Substitutions in a minibinder against a 2TM domain-containing protein

The target was a 2TM domain-containing protein from the Terrabacteria group.

Target sequence: MTAYHPSGVTPQDDEAELRQLAVEQLRKKRDLQAHLIAYLLVNAFLNAIWLLTNPEGFYWPMFPLFGWGIGVAFHVWDVYAPAEPAESRIQREMKRLEGH

Starting binder sequence: QNIFIIHVKIQEQIIVPILYSQLEELKEKKEEAKKEGDEEKLEEVEKKIKLFPYMIIIFQILIKIIITVTEILQNQ

Co-folded model of the target and the binder:
């Protein structure tokens, strides 16, 4: 009885929707973590190659460092910046359905 | 989800030509060492030329491992 919600009709639908959104956000953060690890490993390896073969030459590892780094920055932005836009669209869609 | 894998593949396509360009630079340094008669520099450069293709292969294997692990994680 203590788990009963006053609305009664679709409390399980609301909880399932929130659970799905939470699962999606956790998945986005895991994907970002994997991306950051990959970024660090690849850049460390490429810098090691440069250091061992041509340390007095052109610093070509700058291209993946900054080029891939921009991609990582966008990935961070995508995971953390749009926390509210999806919810606002959901709320508008819910209002539209109610106002029919 | 697919954006990360696409990004990694694009980065590989950018980096591999750079690595081959560095190998060509080493070959140019080999020819310069031959002209100067600098046997010590020639031997050093030849060693690097011999190793560099293996570094390219290792890089491509690393990329493939990263993509494979990511695909496995995304399919769980």
């Amino acid at each position: 009885m203590t788990a009963y919600h006053p609305s009664g009709v679709t409390p399980q639908d609301d909880e399932a929707e929130l659970r799905q959104l939470a699962v999606e956000q956790l998945r986005k953060k895991r994907d970002l973590q994997a991306h950051l690890i990959a970024y660090l490993l690849v850049n460390a390896f490429l810098n090691a190659i440069w250091l061992l073969t041509n340390p007095e030459g052109f610093y070509w590892p700058m291209f993946p460092l900054f080029g891939w780094g921009i991609g990582v920055a966008f990935h961070v932005w995508d995971v953390y910046a749009p926390a509210e836009p999806a919810e606002s669209r959901i709320q508008r869609e819910m209002k539209r359905l109610e106002g029919h | 989800q697919n954006i990360f894998i696409i990004h990694v593949k694009i980065q590989e396509q950018i980096i591999v030509p750079i690595l081959y360009s560095q190998l060509e630079e080493l070959k140019e340094k080999k020819e310069e060492a031959k002209k100067e008669g600098d046997e010590e520099k020639l031997e050093e450069v030849e060693k690097k030329i011999k190793l560099f293709p293996y570094m390219i292969i290792i890089f491509q294997i690393l990329i493939k491992i990263i993509i494979t692990v990511t695909e496995i994680l995304q399919n769980q």

All structures and binding outcomes here are predictions from modeled complexes, not measurements.

The first design carried Q74H in the binder's second helix, where the glutamine had only grazed the target's R30 and D31. In comparison to the starting binder, it showed essentially no change in predicted affinity. The histidine found no steady partner, which probably explains the indifference, and the substitution was not kept.

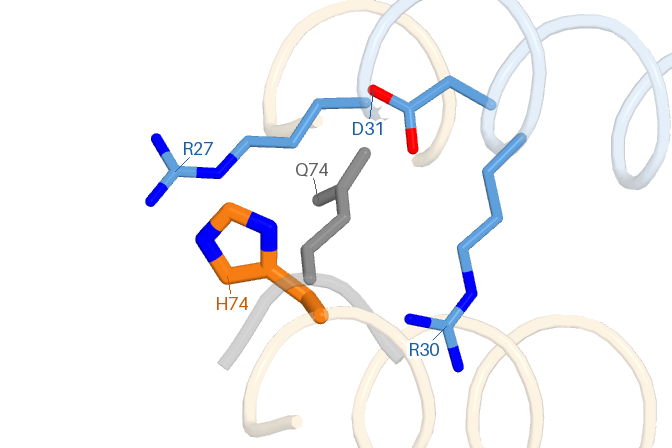
Q74H beside target residues R27, R30 and D31, with the old side chain in gray, the new one in orange and the target's residues in blue. These views use one predicted model apiece and draw its polar contacts as dashes; the description keeps to bonds found in a majority of the models.

F4M+Q22Y altered the first helix, where F4 had rested against the target's H35 and A38, and Q22 had hydrogen-bonded to the target's loop residue N54 and lain against its W60. In the model, the pair appeared to leave the binder far worse at binding. No reliable bound arrangement emerged. The bulky tyrosine may have disturbed the glutamine's polar site, but the two effects could not be separated.

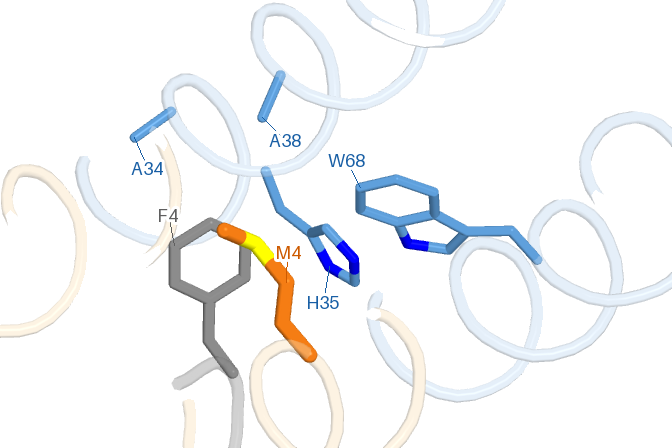
F4M with target residues A34, H35, A38 and W68.

F59W enlarged an aromatic residue of the second helix that had sat against the target's F45 and L46. This variant registered a loss in computed affinity, and the binder could not be placed with confidence. Since both side chains are aromatic, the likely difficulty was fitting the larger indole into a space suited to a phenyl ring.

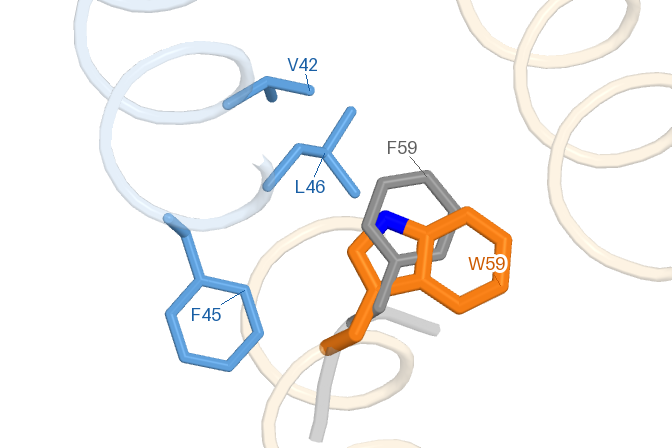
F59W with target residues V42, F45 and L46.

I15R+Q74M changed both helices. In the first, I15 had nestled against the target's L46 and P64, while in the second, Q74 had only brushed the target's R30 and D31. Compared with the starting binder, still the best design so far, this one showed a large loss of predicted affinity. Its placement was uncertain. Burying a charged arginine against nonpolar side chains is costly and offers a plausible cause, although neither substitution was tested alone.

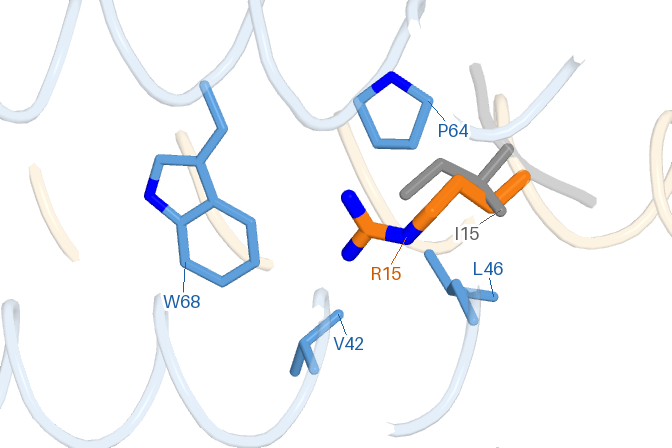
I15R with target residues V42, L46, P64 and W68.

F4Q+M55L replaced the first-helix phenylalanine lying on the target's H35 and A38, together with a second-helix methionine that touched the target's I49. In the model, the pair appeared to make the binder better at binding, and it became the best design so far. Q4 lay against the target's H35 and H75, and L55 kept the contact with I49. An amide may suit those histidines, and leucine may offer similar packing with less flexibility to lose, but either could have supplied the gain.

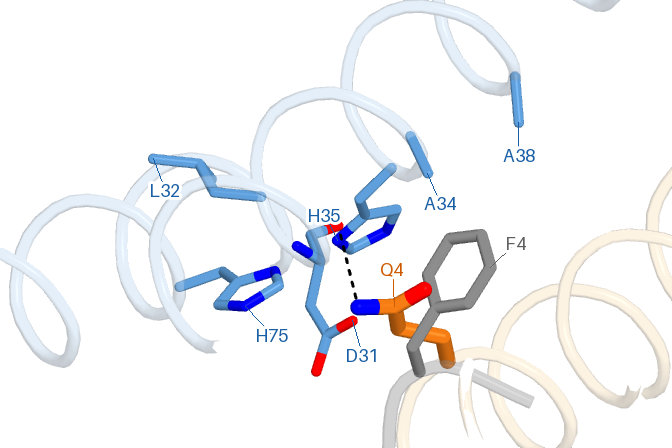
F4Q with target residues D31, L32, A34, H35, A38 and H75.

On that new background, L55D put a carboxylate in place of the leucine contacting the target's I49. The computed result was a large loss in affinity, with no dependable structure for the complex. Aspartate is short and charged, and it would probably have had to shed water beside isoleucine without gaining a polar partner. Leucine was retained.

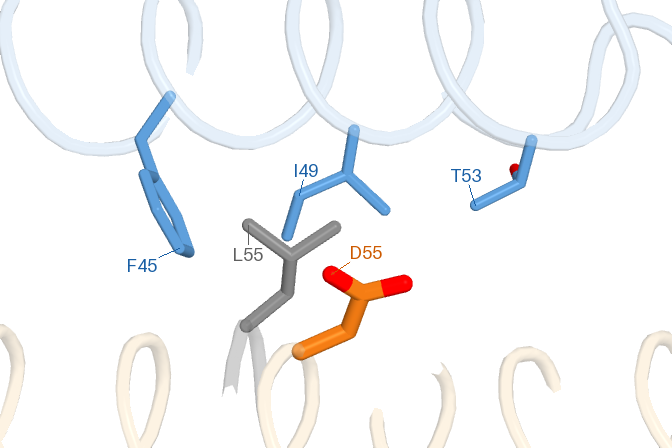
L55D with target residues F45, I49 and T53.

L55F+I63L exchanged nonpolar residues along the second helix, where L55 met the target's I49 and I63 now scarcely reached its V42. Relative to the best design so far, predicted affinity was about the same, and the pair was not kept. F55 touched the target's I49 and T53, and L63 settled against V42. Position 55 thus seemed to accept several hydrophobic shapes, although the added contacts brought no evident benefit.

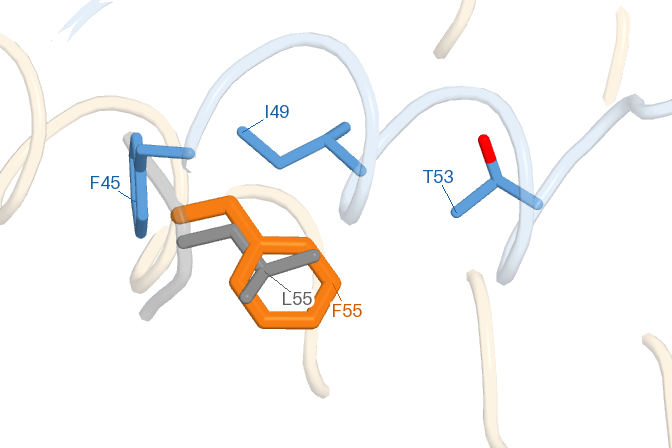
L55F with target residues F45, I49 and T53.

Q11M+I18M introduced methionines into the first helix, where Q11 had leaned on the target's W68 and I18 on its W60. The modeled binder appeared better at binding, and both substitutions were carried forward. Each methionine kept its tryptophan neighbor and also reached the target's P64, while the binder's Q4 lost contact with the target's H35. Flexible nonpolar chains probably fitted this surface of rings more closely, though their individual shares remained unknown.

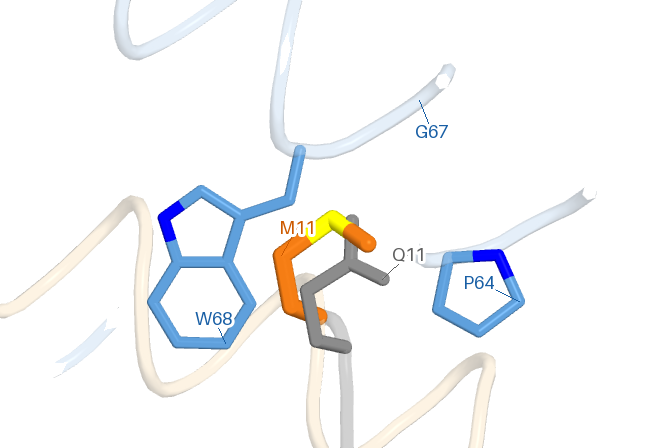
Q11M with target residues P64, G67 and W68.

E25N removed a charge from a first-helix position that had made only glancing contact with the target's N54. Evaluated against the target, the variant gave no appreciable change in computed affinity and was set aside. The asparagine made no lasting contact, suggesting that this position contributed little with either residue.

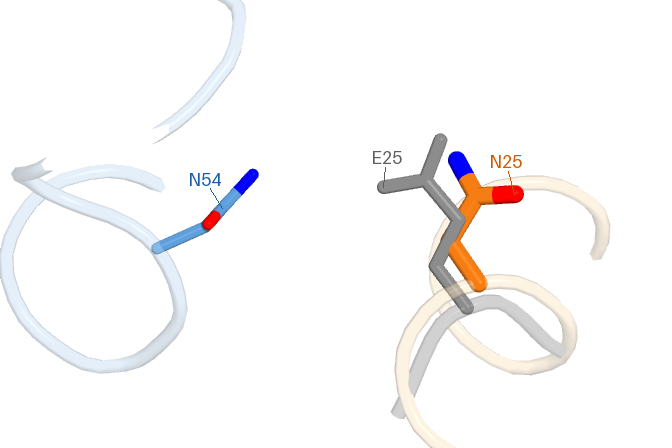
E25N with target residue N54.

Q74H was then made in the binder carrying F4Q+Q11M+I18M+M55L, whose Q74 just skimmed the target's R30. In comparison to that binder, it showed a gain in predicted affinity and became the best design so far. H74 formed a hydrogen bond to the target's D31. The binder's Q4 left the target's H75 to lie against D31 and hydrogen-bond to it as well, and the binder's I3 took up contact with H75, while its L62 lost contact with the target's V42. The same substitution had made no difference in the starting binder, so its value depended on the intervening changes. A reasonable inference is that Q4 and H74 could engage the carboxylate together, which the original phenylalanine side chain could not have joined in doing.

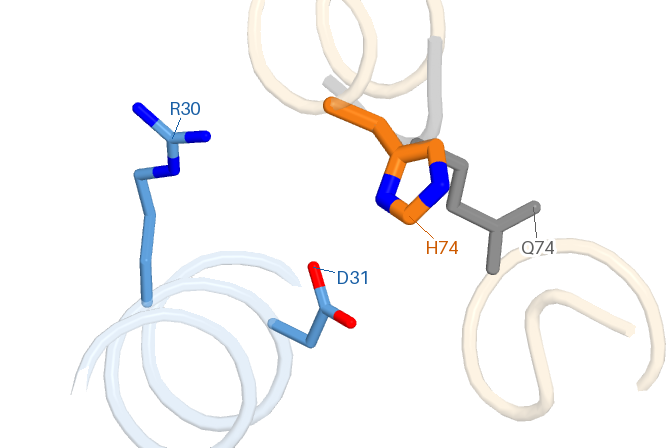
Q74H with target residues R30 and D31.

Q4F+Q22E changed two first-helix glutamines. Q4 had hydrogen-bonded to the target's D31 and touched its H35, and Q22 now lay against the target's W60 and hydrogen-bonded to it. In the model, the pair left the binder far worse at binding. F4 returned to the target's H35 and A38, and E22 bonded to both its N54 and W60. Despite some new packing elsewhere, the target's D31 lost its bonds to Q4 and H74, and its H75 lost the binder's I3. Those losses may have outweighed the gains, though the new charge could also have contributed.

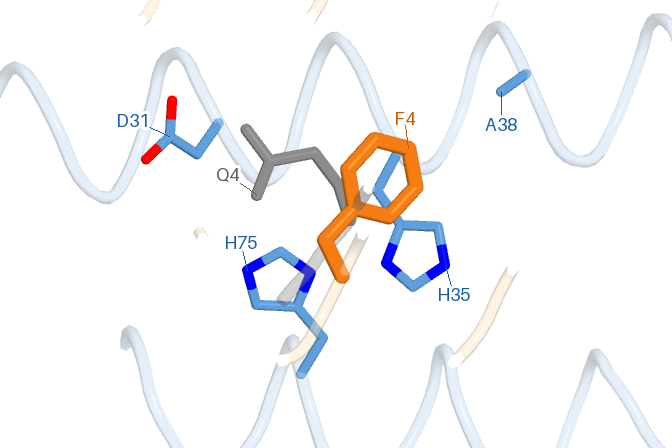
Q4F with target residues D31, H35, A38 and H75.

Q4F+I14F replaced the same glutamine, the partner of the target's D31, along with a first-helix isoleucine that had no steady target contact. The variant gave a large loss in computed affinity. F4 lay against the target's H35 and H75, and F14 found no partner. The binder's I3 and H7 lost their respective contacts with those histidines, and its L73 lost a backbone hydrogen bond to the target's R30. The changes suggested a disturbance around position 4, without excluding an indirect effect of F14.

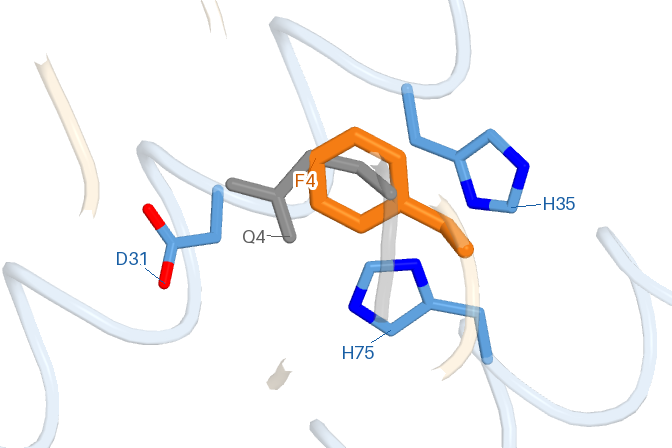
Q4F with target residues D31, H35 and H75.

V8E+L19N placed polar side chains in the first helix, where V8 had contacted the target's W68 and L19 its I49 and W60. Against the best design so far, this binder showed a large loss of predicted affinity. The model could not settle on a bound position. Either substitution, or both, probably spoiled hydrophobic packing by bringing a strongly hydrated group to a largely nonpolar surface.

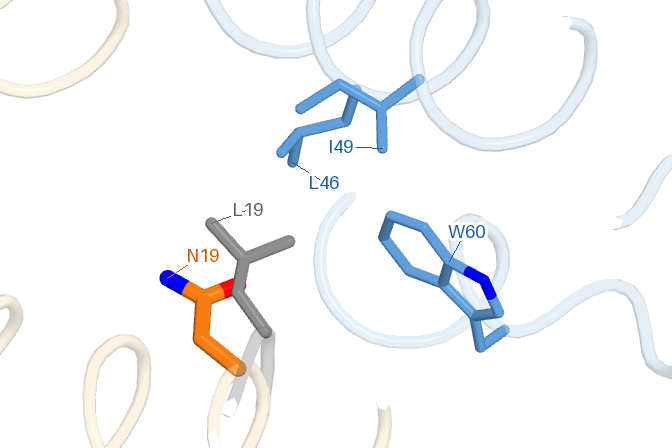
L19N, laid onto the earlier design's pose, with target residues L46, I49 and W60.

Q4F+I63M combined replacement of the glutamine bonded to the target's D31 with a second-helix change, where I63 had lightly touched the target's V42. In the model, the binder appeared worse at binding. F4 spread over the target's A34, H35, A38 and H75, and M63 reached its V42 and W68. However, the binder's positions 4 and 74 no longer bonded to D31, and its I3 left H75. Broader packing apparently did not make up for those interactions.

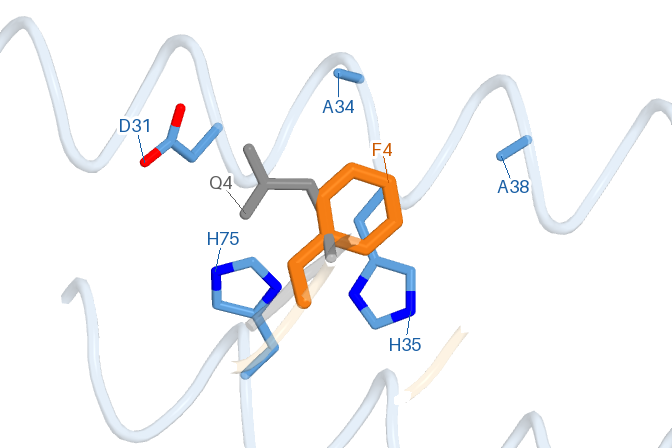
Q4F with target residues D31, A34, H35, A38 and H75.

Q4F+P17A exchanged the glutamine beside the target's D31 and H35, and a first-helix proline with no regular target contact. The computed outcome was a loss in affinity. F4 touched only H35, and A17 made no steady contact. Packing shifted along the helix, with H7 and I15 gaining the target's W68, M11 losing its P64 and I3 losing its H75. Alanine generally suits a helix better than proline, but any such benefit seemed insufficient to offset the missing bond from Q4.

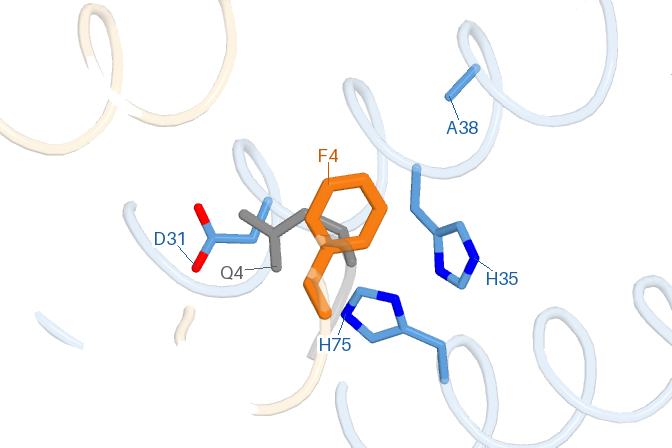
Q4F with target residues D31, H35, A38 and H75.

Q4F+I65Y paired the same substitution beside the target's D31 with one at a second-helix isoleucine that had no consistent target partner. Compared with the best design so far, the binder showed a large loss of predicted affinity. F4 rested on the target's H35 and A38, Y65 made no lasting contact, and the binder's I3 again parted from the target's H75. Every design carrying Q4F had lost that contact and the bond from position 4 to D31. This made Q4F the likely common cause, although it was never tested alone and the contacts did not explain the differing sizes of the losses.

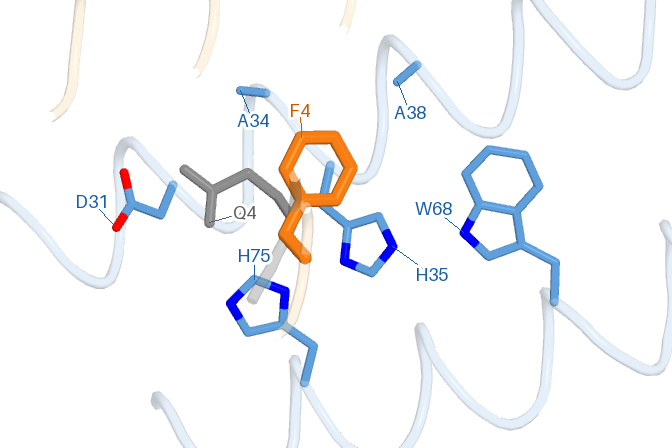
Q4F with target residues D31, A34, H35, A38, W68 and H75.

The best design overall carried F4Q+Q11M+I18M+M55L+Q74H. It was predicted to bind far better than the starting binder, and its interface was modeled with confidence.

Final binder sequence: QNIQIIHVKIMEQIIVPMLYSQLEELKEKKEEAKKEGDEEKLEEVEKKIKLFPYLIIIFQILIKIIITVTEILHNQ

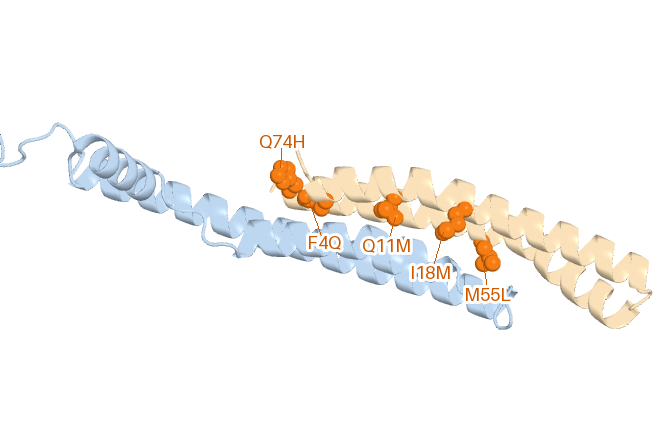
The whole final complex, with the target in pale blue, the binder in pale orange and the side chains that differ from the start as orange spheres.

Taken together, the predictions favored a hydrophobic binding face with polar contacts at its ends. On the binder's first helix, V8, M11, I15, M18 and L19 covered the target's L46, I49, W60, P64 and W68, with the methionines favored as a pair. On the second, F52, L55, I58, F59, L62 and I66 followed the target helix from A38 to T53. Position 55 appeared to tolerate different nonpolar side chains, whereas position 59 preferred phenylalanine to tryptophan.

At one end, the predictions favored hydrogen-bond donors, Q4 and H74, facing the target's D31, accompanied by I3 against its H75, H7 bonded to its H35 and a backbone bond between L73 and its R30. At the other, the binder's Q22 and K29 bonded to the target's W60 and N54, respectively. The models argued against restoring phenylalanine at position 4 once that polar network had formed, and against designs placing charged or strongly polar residues at positions 8, 15, 19 or 55. Extra packing did not by itself ensure higher predicted affinity, particularly when it came at the expense of hydrogen bonds to the target's D31.